The target is a 2Fe-2S ferredoxin-type domain-containing protein from Lacimicrobium.

Target sequence: MTAIRFIQPDGNAITINAESGVSLMVAAQENDLPGMAAICGGCCSCGTCHVQLPPESAEKVPAPYVGEQQILAQLPTATSGSRLACQVVVTDALENISVQLLEP

Starting nanobody, numbered sequentially along the chain: DVQLVESGGGVVQPGGSLRLSCVASGYDFSYLFMGWYRQAPGKEREKVAHITIYGHASYADSAKGRFTISRDESKNTVYLQMNSLRPEDTAAYYCRALPWYTLGDYWGQGTLVTVSS

In silico complex, binder last:
Amino acid sequence: MTAIRFIQPDGNAITINAESGVSLMVAAQENDLPGMAAICGGCCSCGTCHVQLPPESAEKVPAPYVGEQQILAQLPTATSGSRLACQVVVTDALENISVQLLEP
Amino acid sequence: DVQLVESGGGVVQPGGSLRLSCVASGYDFSYLFMGWYRQAPGKEREKVAHITIYGHASYADSAKGRFTISRDESKNTVYLQMNSLRPEDTAAYYCRALPWYTLGDYWGQGTLVTVSS
Repeated sequence: MTAIRFIQPDGNAITINAESGVSLMVAAQENDLPGMAAICGGCCSCGTCHVQLPPESAEKVPAPYVGEQQILAQLPTATSGSRLACQVVVTDALENISVQLLEP
Repeated sequence: DVQLVESGGGVVQPGGSLRLSCVASGYDFSYLFMGWYRQAPGKEREKVAHITIYGHASYADSAKGRFTISRDESKNTVYLQMNSLRPEDTAAYYCRALPWYTLGDYWGQGTLVTVSS
């Protein structure tokens, strides 16, 4: 189990315990977090699962594929720490981090 | 331990402006999620604004267009510029910090803002 804090777009912070091997999107949905709408079902075709990761965490996850990069480039709030939650797999390396959920 | 010290509260007439400051210490400020909350007498504490380490600001509907949150890394300070103040903005305003690599959740002691004619 890996403890991850999700900061909602409204500023509400919710800490969940996620299993290693599931995506951030799946972990958030299993805990009924708002803002993780899964409109596209996690197929990386929309920006509804946009999160910002801490800078050092980006080194601990695989780099985004071209498709993810293209979706992120279309989001007005995207930064160097932006990922789609469906593409980020939970591992022990992410223990105790906070991630910021952003509005689509 | 993060310590937060608010300042800048006071009494102001409707339509006036105030700038709140919150100085953070005890943690690397560049890794603090920062926010402003307020609590009017007899009401629950509510979000006013927050700002991420990447500079992304978000506002409650009641604050949009009137308040601006900003951060100054050189002074370890987050600000709330409040313009066009209304009597309903009267509350104790609290600074909040969430470190991004720990699960801590820290609050200041608050600064009082009173908007009255």

All structures and binding effects described here come from prediction, not measurement.

## L103I

The binder's L103, in CDR3, lies against target T15 and N96, and its backbone hydrogen-bonds to target R5. The edit is predicted to reduce affinity, so the starting design remains the template, the best design so far. No reliable pose emerges; branching nearer the backbone may fit this site poorly.

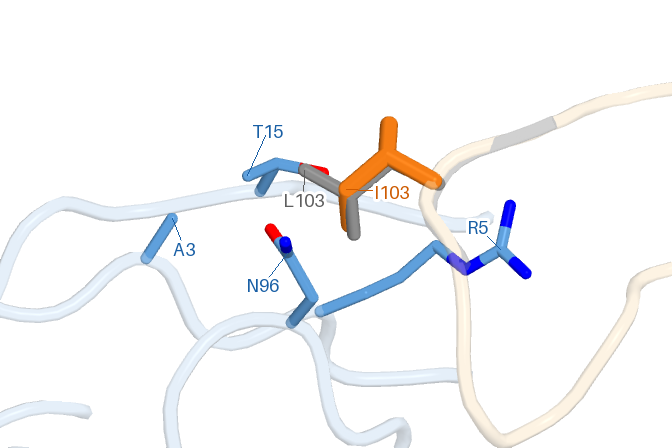
L103I beside target R5, T15 and N96, with the old side chain gray, the new one orange and target residues blue. Dashes in these pictures mark polar contacts in a single prediction; the text goes by what most predictions agree on, which may be fewer bonds.

## P99L

P99, in CDR3, makes a backbone hydrogen bond to target R5. Predicted affinity is compromised, and the edit is dropped. The binder's placement becomes uncertain, perhaps because proline's ring helps hold the loop in shape.

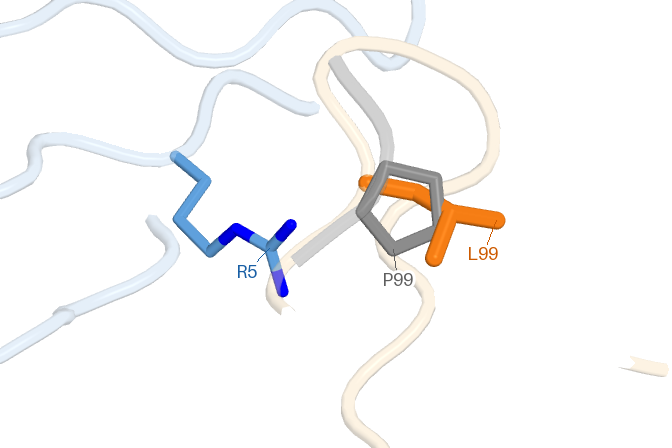
P99L beside target R5.

## S58Q + Y101F

S58, in CDR2, hydrogen-bonds to the backbone of target P9. Y101, in CDR3, contacts target P54 and E56 and bonds to the latter's backbone. This form is predicted to grip less tightly than the template and is set aside. Both edits remove a hydroxyl, but without a dependable pose neither can be blamed.

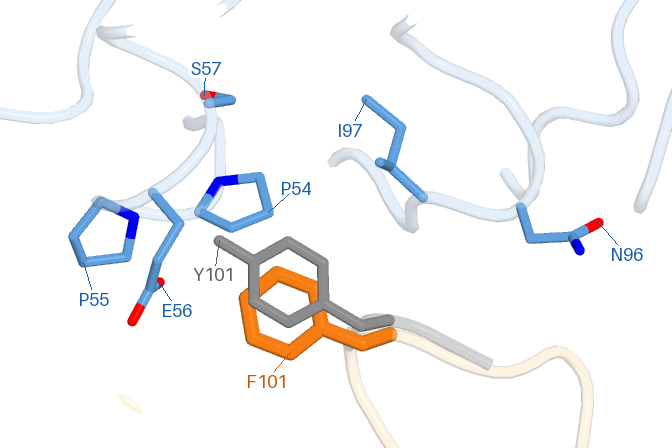
Y101F near target P54, E56 and I97.

## Y101F + L103Q

Y101 sits on target P54 and E56, and L103 on target T15 and N96. The variant should bind less avidly than the template, which stays. Its pose is unresolved. Y101F is common to this loss and the previous one, but is not isolated in either.

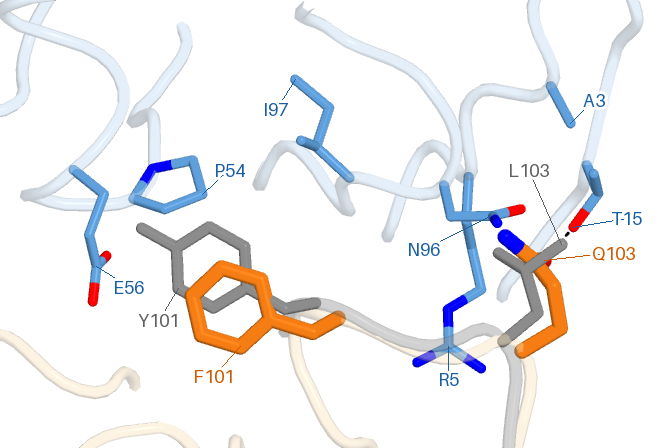
L103Q and Y101F near target R5, T15, P54 and E56.

## F33T + L98W + W100N

F33, in CDR1, touches target I7, and L98, in CDR3, touches target R5 and I7. W100 spans target Q52, L53, P54, S98 and Q100, pairing backbones with S98. The expected effect on affinity is detrimental, and no edit is kept. No trustworthy pose is found; resizing three nonpolar side chains at once may disrupt the central packing.

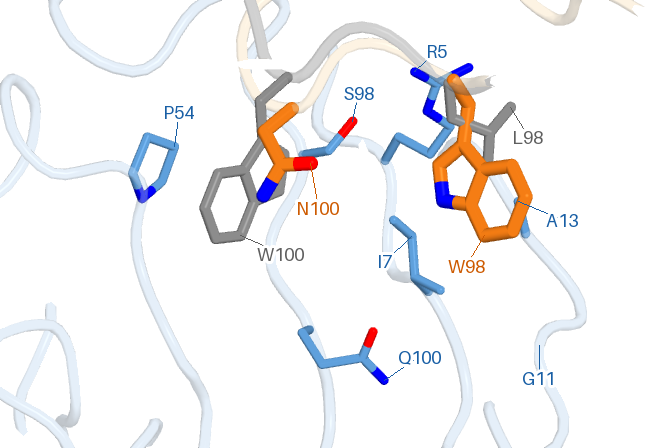
W100N and L98W, laid onto the earlier pose, near target R5, I7, P54 and S98.

## T52R + Y54R + L98K

In CDR2, T52 meets target Q100, while Y54 covers target Q52, T79 and G81 and bonds to the L53 backbone. L98 rests on target R5 and I7. The variant is a predicted setback and is discarded. It has no well-defined pose. Three added positive charges may be costly to bury, especially beside the target's R5.

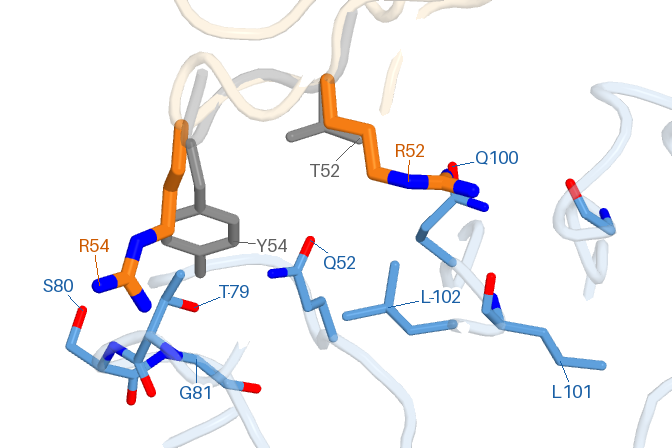
Y54R and T52R, laid onto the earlier pose, near target Q52, T79 and Q100.

## W100L

W100, in CDR3, spreads over target Q52, L53, P54, S98 and Q100. The edit is predicted to enhance affinity greatly, and the variant becomes the template. L100 keeps the contact with target P54 and the backbone pairing with S98. Since it wins while touching less, leucine probably fits a space that tryptophan crowds.

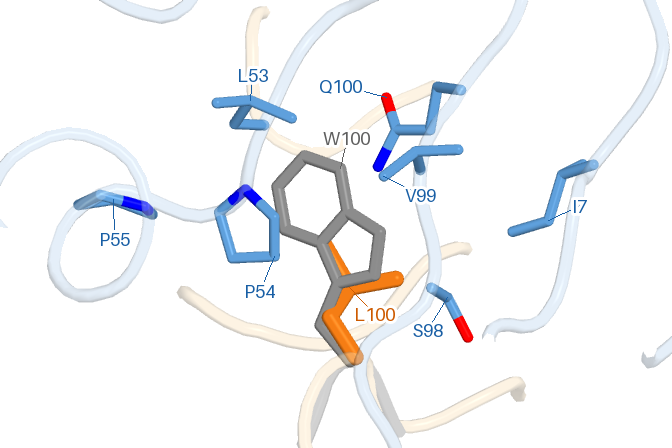
W100L near target L53, P54, S98 and Q100.

## I53P + T102D

I53, in CDR2, leans on target P55, and the backbone of T102, in CDR3, bonds to target R5. Predicted affinity is improved, and both edits enter the template. Those contacts persist, D102 pairs backbones with target N96, and the binder's Y101 gains bonds to the target backbone at P55 and S57. Proline may stiffen CDR2 and aspartate may complement R5, but their contributions cannot be separated.

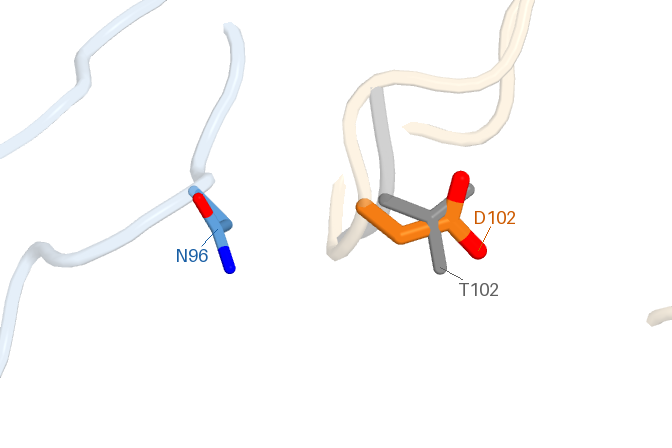
T102D beside target N96.

## Y54T

Y54 now covers target Q52, P55, T79 and G81 and bonds to the L53 backbone. The threonine form is predicted to grip less tightly and is not kept. T54 only grazes target Q52, while the binder's Y31 loses target E56 and its P53 loses target P55. In this pose, threonine seems too short to replace the ring.

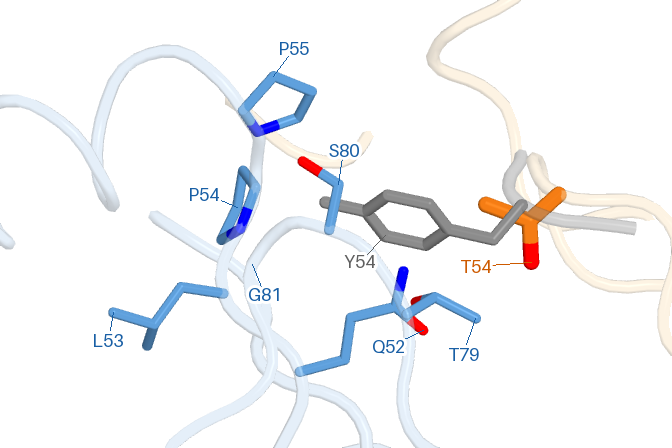
Y54T near target Q52, L53, T79 and G81.

## L100W

L100 contacts target P54 and S98, pairing backbones with the latter. With tryptophan restored, the binder should bind far less avidly than the template, so leucine stays. W100 adds contacts with target L53 and P55, but the binder's Y31 and P53 both lose P55. The large ring apparently gains at its neighbours' expense.

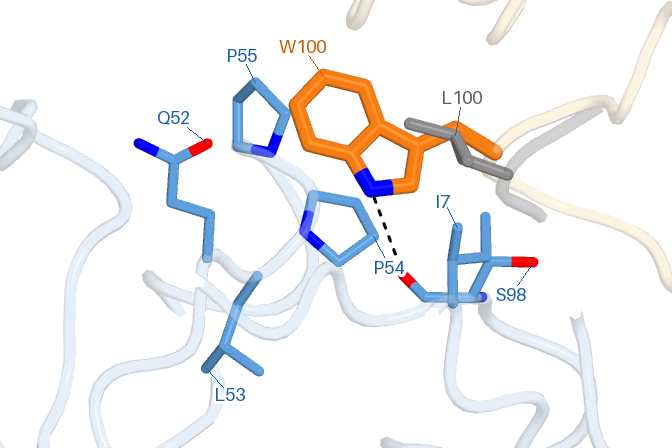
L100W near target L53, P54, P55 and S98.

## Y101N + G104D

Y101 contacts target P54, K60 and I97 and bonds to the backbone of P55, E56 and S57. The backbone of G104, in CDR3, bonds to target R5. The expected effect is detrimental, and the template stands. D104 keeps its bond, but N101 merely brushes the surface. Losing the tyrosine's network may matter in this pose, though aspartate could also strain a glycine position.

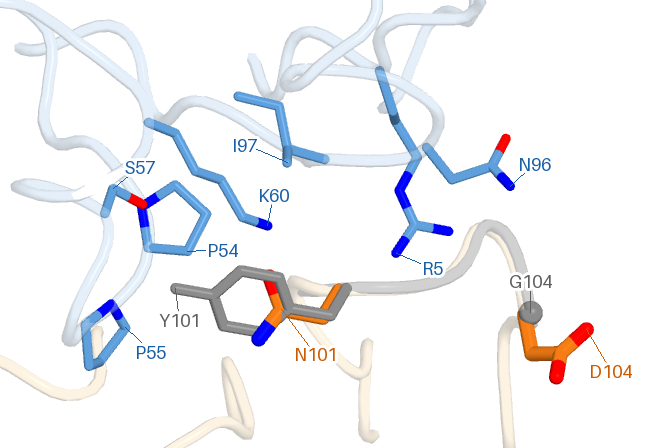
Y101N and G104D near target R5, P54, K60 and I97.

## L103P

L103 contacts target T15 and N96, and its backbone bonds to target R5. The change is predicted to be roughly neutral, so the template is unchanged. P103 retains only N96, and the binder's D102 loses its pairing with that residue, while its S58 regains a bond to target P9. The contacts do not explain why proline is tolerated when isoleucine was not.

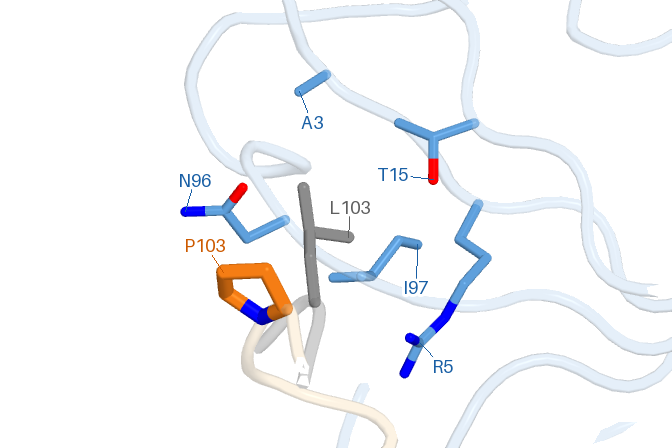
L103P near target R5, T15 and N96.

## D105W

D105, in CDR3, makes only glancing contact with target R5. The edit is predicted to reduce affinity sharply and is rejected. No credible pose remains. Aspartate may attract R5 at a distance, or tryptophan may be too bulky here.

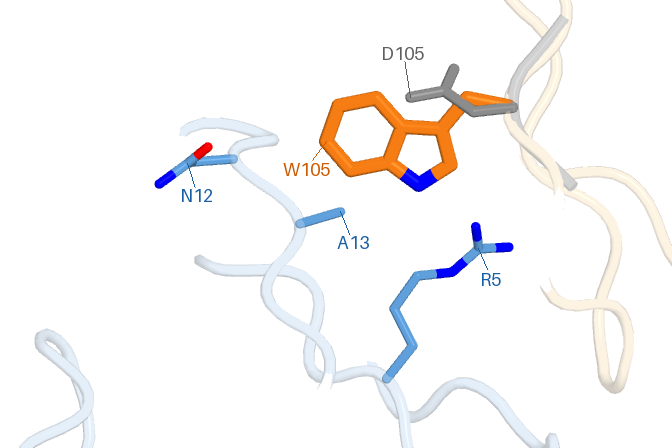
D105W, laid onto the earlier pose, near target R5, N12 and A13.

## H50G + P99A

H50, in CDR2, skims target Q8 to G11 and Q100; the P99 backbone bonds to target R5. Predicted affinity is compromised, and neither edit is kept. G50 has no lasting contact, and although A99 keeps its bond, the binder's D102 loses its own to R5. Both edits add backbone freedom, which may loosen the loops.

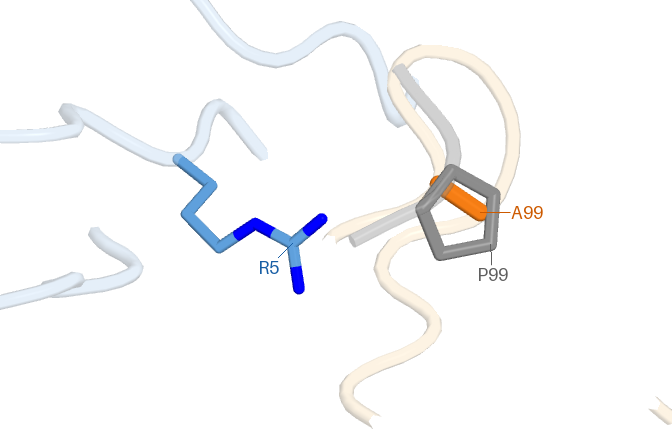
P99A beside target R5.

## Y54W + L103D

Y54 lies across target Q52, P55, T79 and G81, and L103 against target T15 and N96. This form is predicted to grip far less tightly and is discarded. Its position on the target is uncertain. Either the larger ring or a charge at a packing position could be responsible.

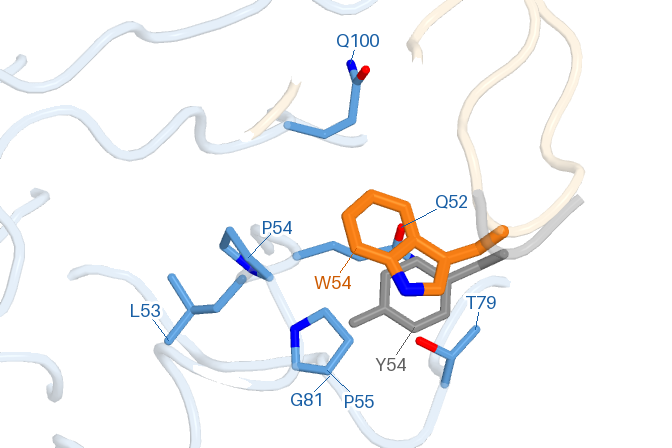
Y54W near target Q52, P55, T79 and G81.

## P53I + L98E + L103I

P53 touches target P55, L98 touches target R5 and I7, and L103 touches target T15 and N96. The variant should bind much less avidly than the template, which is retained. No convincing pose forms. Glutamate probably suits the nonpolar I7 poorly, but L103I was already unfavorable alone.

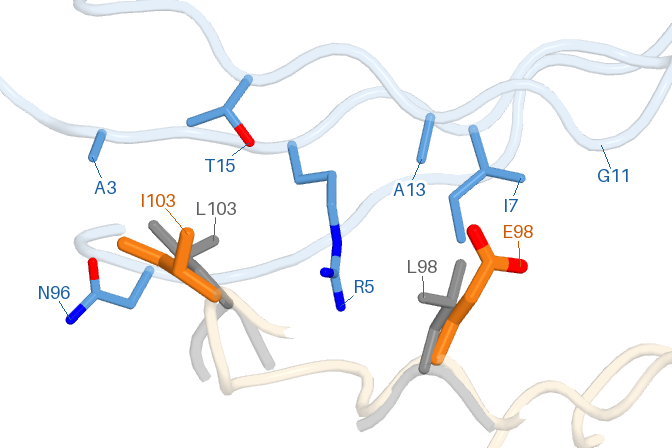
L103I and L98E, laid onto the earlier pose, near target R5, I7, T15 and N96.

## Y31D + P99L + Y101Q

Y31, in CDR1, contacts target P55 and hydrogen-bonds to E56. P99 bonds to target R5, and Y101 to the target backbone from P55 to S57. The expected effect is strongly detrimental, and the edits are dropped. The pose is indeterminate. D31 may repel target E56, and P99L was already unfavorable alone.

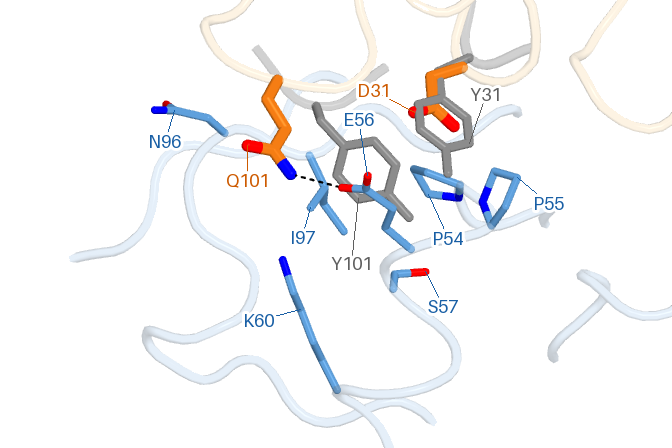
Y101Q and Y31D near target P54, P55, E56 and K60.

## F33S + Y54T + Y101N

F33 rests on target I7, Y54 on target Q52, P55, T79 and G81, and Y101 on target P54, K60 and I97. The variant is a predicted improvement and becomes the template. The pose shifts: S33 keeps I7 and hydrogen-bonds to target Q100, T54 meets target T79 and L102, and N101 makes only faint contact. The binder's Y27 takes over target E56 from Y31. Y54T lost alone and Y101N lost alongside G104D, so shrinking all three rings together may permit a different fit, with no single edit earning the credit.

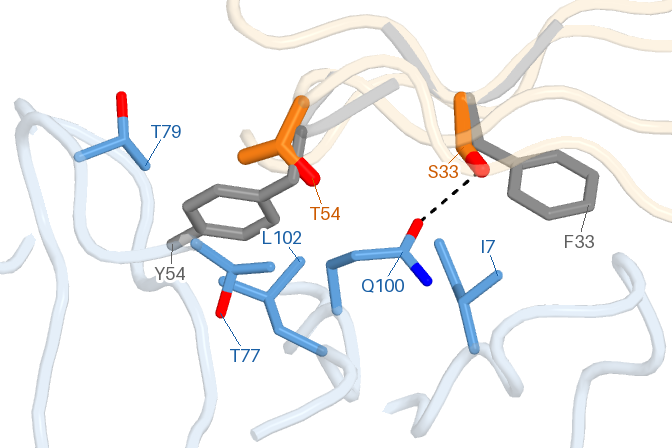
Y54T and F33S, with the old binder laid onto the new pose, near target I7, T79, Q100 and L102.

## What the predictions favor

The best design carries F33S + I53P + Y54T + W100L + Y101N + T102D. It has a confidently modelled interface and is predicted to bind far better than the start.

Final sequence: DVQLVESGGGVVQPGGSLRLSCVASGYDFSYLSMGWYRQAPGKEREKVAHITPTGHASYADSAKGRFTISRDESKNTVYLQMNSLRPEDTAAYYCRALPLNDLGDYWGQGTLVTVSS

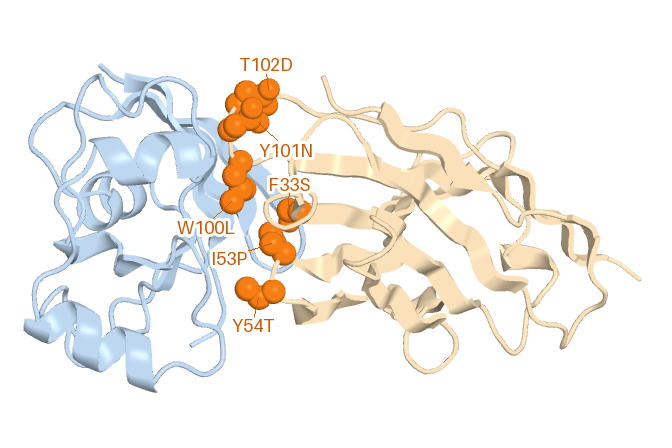
The final complex, with the target pale blue, the binder pale orange and side chains that differ from the start as orange spheres.

The predictions favor a CDR3 whose backbone, at positions 99 and 102 to 104, hydrogen-bonds to target R5, and which meets target S98 through positions 100 and 102. The clearest preference is leucine over tryptophan at 100, against target P54. Proline at 99 and aspartate at 105 are worth keeping. Leucine serves at 98, on target I7, and at 103, where proline is also tolerated.

Around this core, the binder's Y27 and Y31 cover target P54 to E56, and its T52 and P53 meet target Q100. Small polar residues at 33, 54 and 101 are favored as a set, although tyrosine beats threonine at 54 in the earlier pose.

The predictions disfavor tryptophan at 100 or 105, leucine at 99 and isoleucine at 103. Charges at 98 also appear unwelcome, though they are tested only alongside other edits. On this target, fit appears to matter more than the number of residues a side chain touches.